A minibinder for sarcosine oxidase subunit gamma

The binder covers a patch of beta strands and loops on sarcosine oxidase subunit gamma from Roseobacteraceae, where exposed tryptophans and prolines lie among arginines and polar backbone groups. It is 67 residues long and meets this surface mainly with its first and third helices. All structures and binding outcomes here are computed predictions, and none has been measured.

Target sequence: MHDLSPITALGGSAARVETVGAVTLTERPDVALASVAARRGQAEACATALTRLLGAAAPAPGKSSAGDPFSAVWMGPGQWMLSADFTTHEDIAAMLKDALADMASITEQTDAWTCFDLTGQGAFAVLELLCNVNLTTFHAGNATRSTIHHLGCFVICTEPDTSVRIIGPRASAGSLHHAITTAMAAAL

Starting binder: VSEEEYEDALDYYQEANLYYMRAYFESGNAEPYIAALREMYEGMYAFGDLETAQQFYEMLMEAIANQ

Predicted complex (target, then binder):
Amino acid sequence: MHDLSPITALGGSAARVETVGAVTLTERPDVALASVAARRGQAEACATALTRLLGAAAPAPGKSSAGDPFSAVWMGPGQWMLSADFTTHEDIAAMLKDALADMASITEQTDAWTCFDLTGQGAFAVLELLCNVNLTTFHAGNATRSTIHHLGCFVICTEPDTSVRIIGPRASAGSLHHAITTAMAAAL
Amino acid sequence: VSEEEYEDALDYYQEANLYYMRAYFESGNAEPYIAALREMYEGMYAFGDLETAQQFYEMLMEAIANQ
């Protein structure tokens, strides 16, 4: 019988949490996502509006911004993926359309992605087994795209070796979760 | 080329970036994304938007490196 409650990307009623040593993997079904593409001729206005929304400059190539209510990662020229808490910003795309109006094209992204956080000292040891990120230059606010177990992902450093966000395809959340937990067991 | 043609190309490239990036992420096959990024780089270069072309080029190199 189908429950009316939301189901996470991993098929549960609650976020999965796995701890190995000092490192915890947390499923984040509480993240709402939308993409923002600045229209030509509106790049400066869009960047100014994004600065107000983010509380920091819109991320440059290879960068991310952490904020409340909005975080962002650069995803292409004049393009960002914005995120916020799902419980307060379930309608993230509509809220961004209100804020950005004609300055940008907004696309709802929440149901396309799954989000995992690796937290705790040693997160980079896990990441090193997962993908080909150059950890010597992977500082706070850096973001890249990399392949994890045959899946393309955004990989975002919040704090070196202690906080990383991985955003990957929602339809493959189980495979991604398994790859990460396997790497945790191997590295930790 | 006209300003309208440039703006139409940029809009198309931004939509294509999202589409092809998602397809790559789902399949692990970056070849169609690499082909699209090469076209975007060459297109922006031909329009004289060298800053945008450089950004697509760096994305292209990143995608190739992840192969």
């Amino acid at each position: 019988m189908h429950d009316l409650s939301p189901i996470t990307a991993l098929g549960g009623s609650a976020a999965r949490v796995e701890t190995v040593g000092a490192v915890t993997l947390t499923e984040r079904p509480d993240v709402a996502l939308a993409s923002v593409a600045a229209r030509r001729g509106q790049a400066e206005a869009c960047a100014t509006a994004l600065t107000r929304l983010l509380g920091a400059a819109a991320p440059a190539p290879g960068k991310s911004s952490a904020g409340d209510p909005f975080s962002a990662v650069w995803m292409g020229p004049g393009q960002w993926m914005l995120s916020a808490d799902f419980t307060t910003h379930e309608d993230i795309a509509a809220m961004l359309k209100d804020a950005l109006a004609d300055m940008a094209s907004i696309t709802e992204q929440t149901d396309a992605w799954t989000c995992f956080d690796l937290t705790g000292q040693g997160a980079f040891a896990v990441l090193e087994l997962l993908c080909n990120v150059n950890l010597t230059t992977f500082h706070a606010g850096n973001a890249t795209r990399s392949t994890i177990h045959h899946l393309g992902c955004f990989v975002i450093c919040t704090e070196p070796d202690t906080s990383v966000r991985i955003i990957g395809p929602r339809a493959s959340a189980g495979s991604l979760h398994h790859a990460i937990t396997t790497a945790m067991a191997a590295a930790l | 080329v006209s300003e309208e043609e440039y703006e139409d190309a940029l809009d198309y490239y931004q939509e294509a970036n999202l589409y092809y990036m998602r397809a790559y992420f789902e399949s692990g096959n970056a070849e169609p994304y690499i082909a699209a990024l090469r076209e975007m780089y060459e297109g922006m270069y031909a329009f004289g938007d060298l800053e945008t072309a450089q950004q697509f080029y760096e994305m292209l190199m990143e995608a190739i490196a992840n192969q």

Mutations are always in the binder. Each mutant is built on, and compared with, the best design so far, called the incumbent.

What does D11E+Q14R do? Binder Asp11 has no steady contact, while Gln14 touches target Ala37 and Gln79 and hydrogen-bonds to the backbone of Ala38 and Pro77. The mutant outperforms the starting design in silico and becomes the incumbent. Glu11 reaches target Arg40, and Arg14 keeps the backbone bonds while lying against Ala38 and Gly78. Longer side chains may suit these loops, though neither mutation can be credited alone.

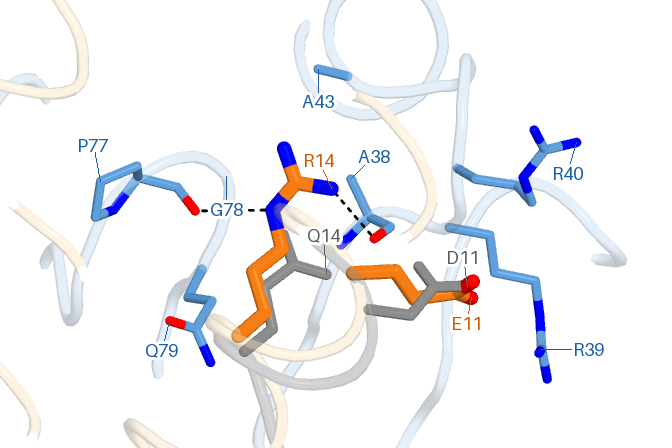
D11E and Q14R near target Ala38, Arg40, Pro77 and Gln79, with old side chains gray, new ones orange and target residues blue. These views use one predicted model apiece and draw its polar contacts as dashes; the text follows the consensus of the predictions, so the two can differ.

How does Y24K+G28Q+F56Y fare? Binder Tyr24 hydrogen-bonds to target Thr147, Gly28 grazes His150, and Phe56 rests on Pro77. The combination is predicted to be strongly deleterious. Tyr56 still meets target Pro77, but Lys24 loses the Thr147 bond, Gln28 finds no partner, and binder Phe25 loses its backbone bond to target Gly152. The end of the first helix probably sits less well.

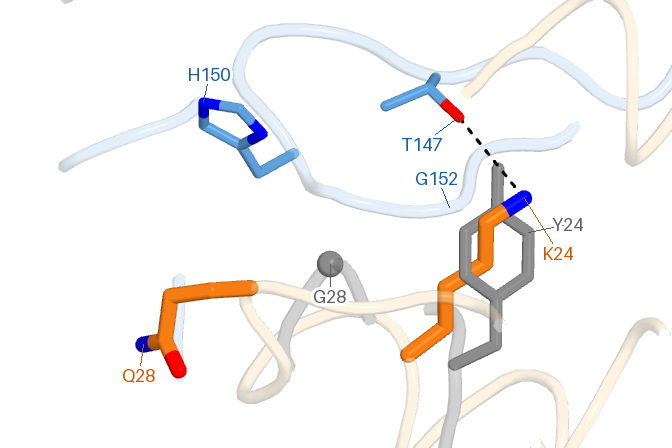
Y24K and G28Q beside target Thr147, His150 and Gly152.

What about D8E+N17H+S27H? Binder Asp8 forms a salt bridge with target Arg40, Asn17 hydrogen-bonds to Gln79 and the Met75 backbone, and Ser27 skims His150. This mutant underperforms in silico. Glu8 touches target Arg40 without the salt bridge, His17 keeps Gln79 but drops the Met75 bond, and His27 has no lasting contact. The shorter originals may place their polar groups better.

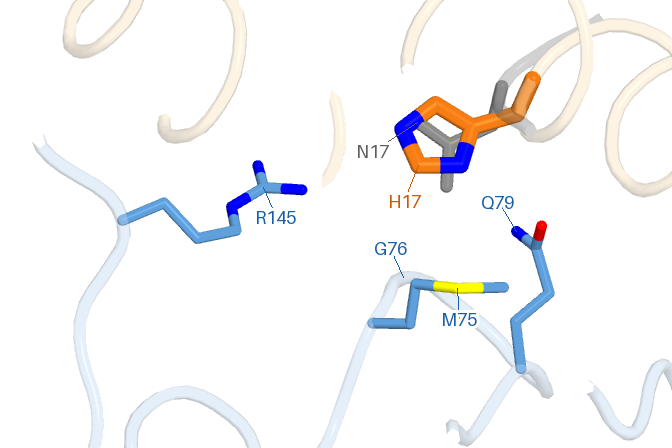
N17H with target Met75, Gly76, Gln79 and Arg145.

Where does Y24V+S27E+Q55E lead? Binder Tyr24 bonds to target Thr147, Ser27 is just within reach of His150, and Gln55 lies against Pro61, Trp74 and Pro77. In silico, the mutant falls far below the incumbent. Val24 cannot bond to target Thr147, Glu27 makes no steady contact, and Glu55 loses Pro77. Binder Phe25 again loses its bond to target Gly152, suggesting that Tyr24 helps seat its neighbor.

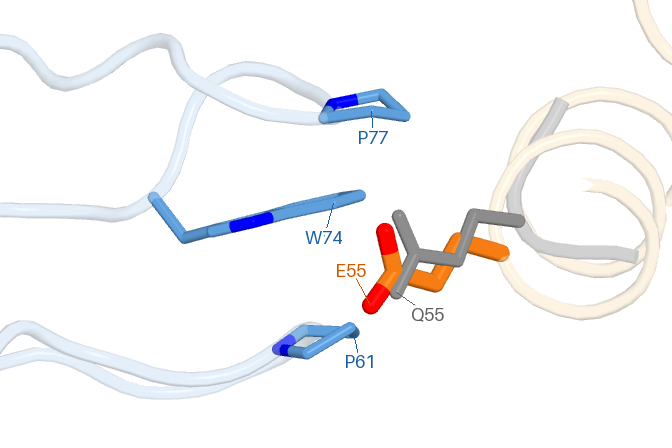
Q55E with target Pro61, Trp74 and Pro77.

What follows from E4K+E26D+F56L? Binder Glu4 brushes target Arg40, Glu26 lightly touches Leu151, Pro169 and Ser172, and Phe56 covers Pro77. The predicted effect is deleterious. Asp26 remains peripheral and Leu56 keeps target Pro77, but Lys4 puts a positive charge near Arg40, so repulsion is a plausible contributor.

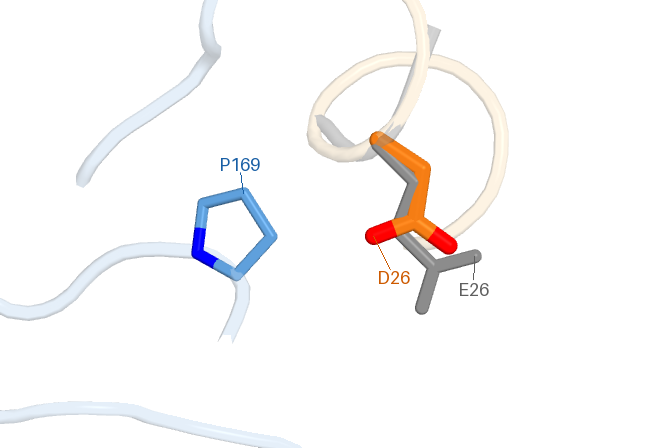
E26D near target Pro169.

How does L18M+R22L compare? Binder Leu18 leans on target Met75, and Arg22 on Trp113. The pair is predicted to be neutral, and the incumbent stays. Met18 and Leu22 keep the same partners, which suggests that these contacts need a nonpolar surface more than one particular side chain.

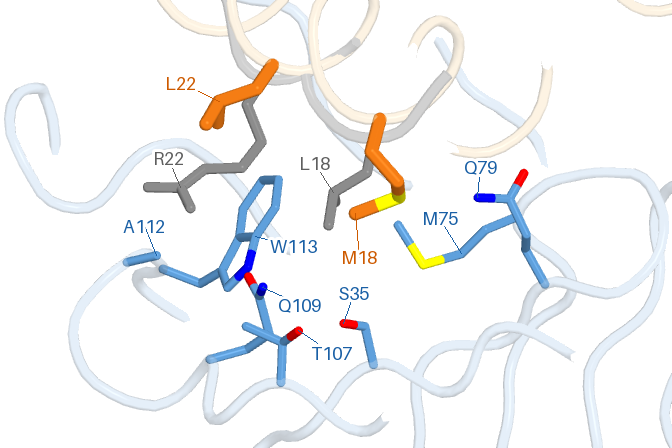
L18M and R22L near target Met75, Thr107 and Trp113.

What happens with F25N+F56M+E62Q? Binder Phe25 nestles among target Trp113, Arg145, Gly152, Cys153 and Phe154, while Phe56 sits on Pro77. Binder Glu62 hydrogen-bonds to target Thr144 and forms a salt bridge with Arg145. The mutant underperforms by a wide margin in silico. Met56 retains target Pro77. Asn25 bonds to Arg145 but loses Cys153, Phe154 and the Gly152 backbone bond, and uncharged Gln62 hardly reaches its partners. Both the lost ring and the lost charge are likely costs.

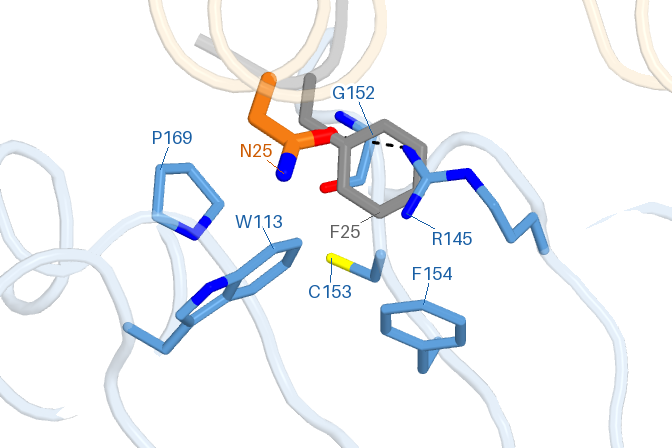
F25N among target Trp113, Arg145, Gly152, Phe154 and Pro169.

And F25Q+N66F? Binder Phe25 fills the pocket between target Trp113 and Phe154, and Asn66 hydrogen-bonds to Ser146 and the backbone of Arg145 and Thr147. These mutations are predicted to be deleterious. Gln25 keeps target Trp113, touches Pro169 and bonds to the Ala112 backbone, but leaves Phe154. Phe66 meets target Arg145 and Gly152 without hydrogen bonds. Each site seems to receive the opposite of the chemistry it suits.

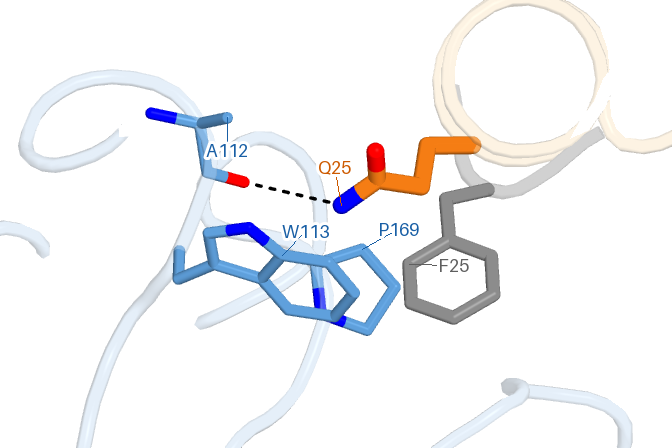
F25Q with target Ala112, Trp113 and Pro169, the old binder laid onto the new pose.

What comes of R14T+F25L? Binder Arg14 bonds to the backbone of target Ala38 and Pro77, and Phe25 spans Trp113 to Phe154. The prediction is a heavily deleterious change. Thr14 holds only target Gln79, while Leu25 keeps Trp113, Gly152 and Cys153 but loses Arg145, Phe154 and the backbone bond. Both replacements may be too small for their sites.

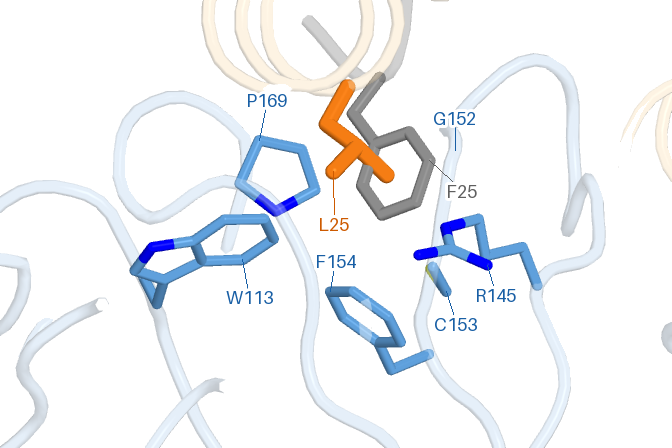
L25 of the F25L mutation among target Trp113, Gly152, Cys153 and Phe154.

What is the effect of R22T+Q55E+E58F? Binder Arg22 touches target Trp113, Gln55 touches Pro61, Trp74 and Pro77, and Glu58 has no steady partner. The set is predicted to be beneficial, and all three mutations pass into the new incumbent. Thr22 keeps target Trp113, Glu55 gives up Pro77, and Phe58 settles against Pro61, Gly62 and Trp74. The new ring covering nonpolar surface is the likeliest reason, although it is not tested alone. Q55E also appears in an earlier, much poorer mutant, so a shared mutation need not mean a shared outcome.

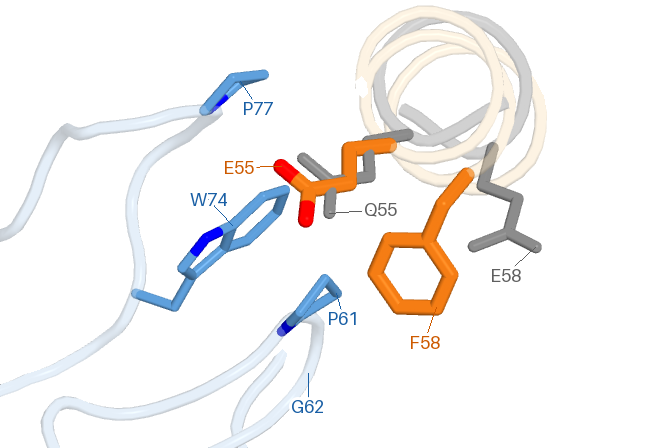
Q55E and E58F with target Pro61, Gly62, Trp74 and Pro77.

How does E11V+F25V turn out? Binder Glu11 now forms a salt bridge with target Arg40, and Phe25 occupies its pocket. The mutant underperforms the new incumbent in silico. Val11 touches target Arg40 but cannot pair with its charge. Val25 keeps the Gly152 backbone bond yet loses Arg145, Cys153 and Phe154, so that bond probably cannot stand in for a filled pocket.

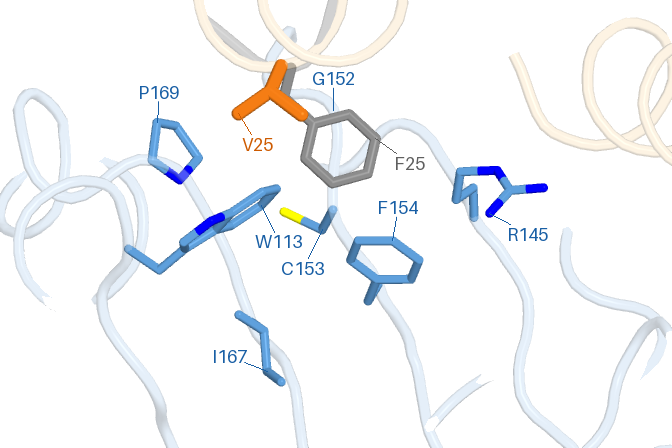
F25V among target Trp113, Gly152, Phe154 and Pro169.

What does E11L+N17Y bring? Binder Glu11 pairs with target Arg40, and Asn17 bonds to Gln79 and the Met75 backbone. A deleterious result is predicted. Leu11 scarcely meets target Arg40, and Tyr17 keeps the Met75 bond and touches Gly76 but no longer bonds to Gln79. The added bulk apparently does not repay the lost polar interactions.

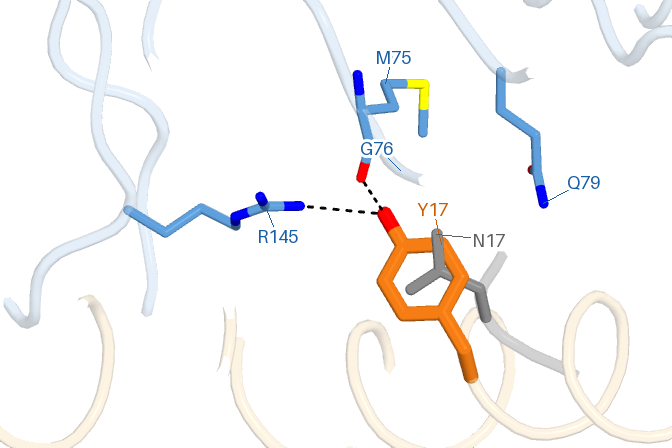
N17Y with target Met75, Gly76 and Gln79.

What about S27G+E62D? Binder Ser27 grazes target His150, while Glu62 bonds to Thr144 and to both the backbone and the charged group of Arg145. This mutant underperforms severely in silico. Gly27 only skims target His150 and Leu151, and Asp62 loses the hydrogen bonds and salt bridge. Aspartate keeps the charge but is one carbon shorter, so reach probably matters. Glycine may also loosen the helix end.

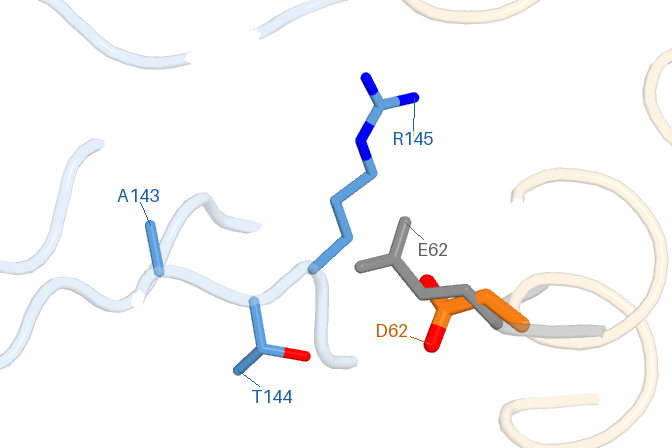
E62D beside target Ala143, Thr144 and Arg145.

How does L18D+M21V+N66Q do? Binder Leu18 contacts target Met75 and Thr107, Met21 contacts Met75, Arg145 and Phe154, and Asn66 bonds along Arg145 to Thr147. Together the mutations are predicted to be deleterious. Asp18 trades its nonpolar contacts for a bond to target Gln79, and Val21 keeps only Arg145. Gln66 still bonds to target Ser146 and Thr147, swapping Arg145 for Asn132. Uncovering target Met75 and Phe154 seems the likelier cost.

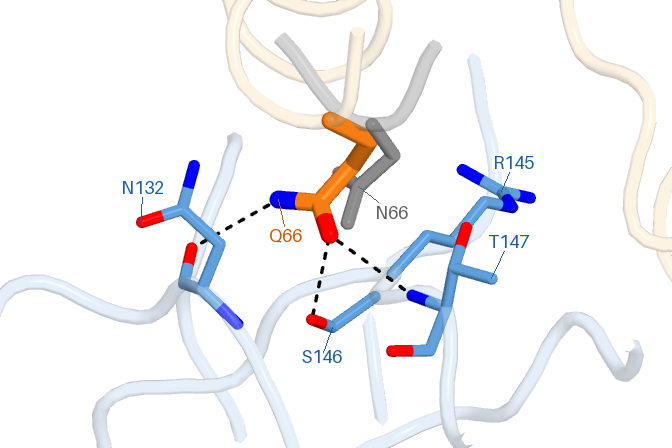
N66Q with target Asn132, Arg145, Ser146 and Thr147.

Where does E26R+F58V+E62D land? Binder Glu26 brushes target Leu151 and Pro169, Phe58 covers Pro61, Gly62 and Trp74, and Glu62 holds Thr144 and Arg145. In silico, it underperforms the incumbent. Arg26 gains firmer contact with target Pro169, but neither Val58 nor Asp62 keeps a steady partner, presumably because both are too short. The contacts do not explain why the drop is smaller than with S27G+E62D.

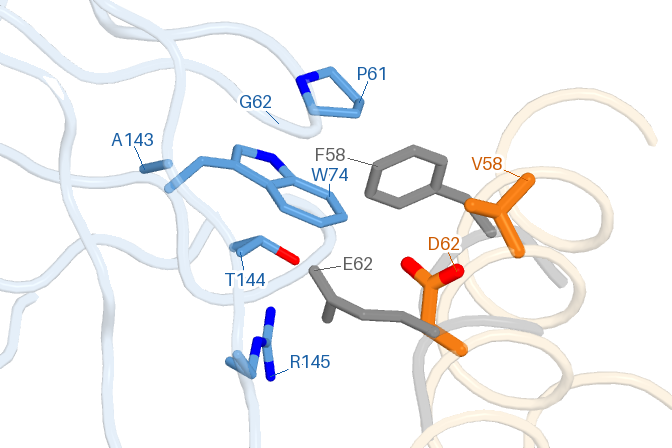
E62D and F58V near target Pro61, Trp74, Thr144 and Arg145.

The best design overall carries D11E+Q14R+R22T+Q55E+E58F. It far outperforms the starting binder in silico, and its interface is predicted with confidence.

Final binder: VSEEEYEDALEYYREANLYYMTAYFESGNAEPYIAALREMYEGMYAFGDLETAQEFYFMLMEAIANQ

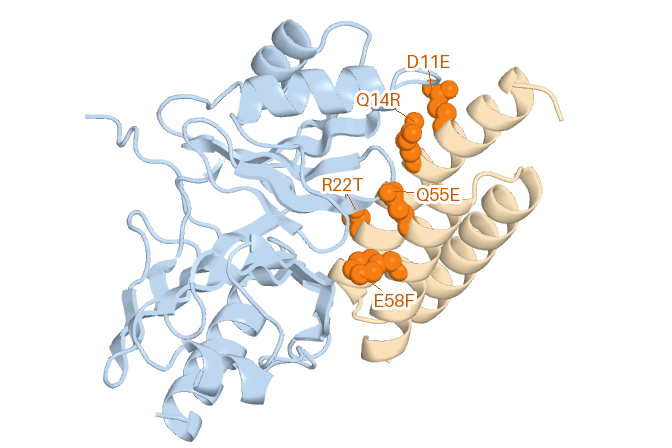
The final complex, with the target pale blue, the binder pale orange and side chains that differ from the start as orange spheres.

Every mutant combines several mutations, so lessons about single positions are inferences. For nonpolar contact, the predictions favor phenylalanine at binder position 25, between target Trp113 and Phe154, and at 58, against Pro61 and Trp74. They also favor leucine or methionine at 18 and methionine at 21, over target Met75. Binder position 22 accepts varied side chains against target Trp113.

For polar contact, the predictions favor acids at binder positions 8 and 11 facing target Arg40, and a full-length glutamate at 62 for Thr144 and Arg145. Binder Arg14, Asn17, Tyr24 and Asn66 supply hydrogen bonds, many to the target's backbone. The changes to avoid, by these predictions, are a positive charge near target Arg40, smaller or polar replacements for binder Phe25, loss of the Tyr24 ring and hydroxyl, and a shortened or uncharged Glu62.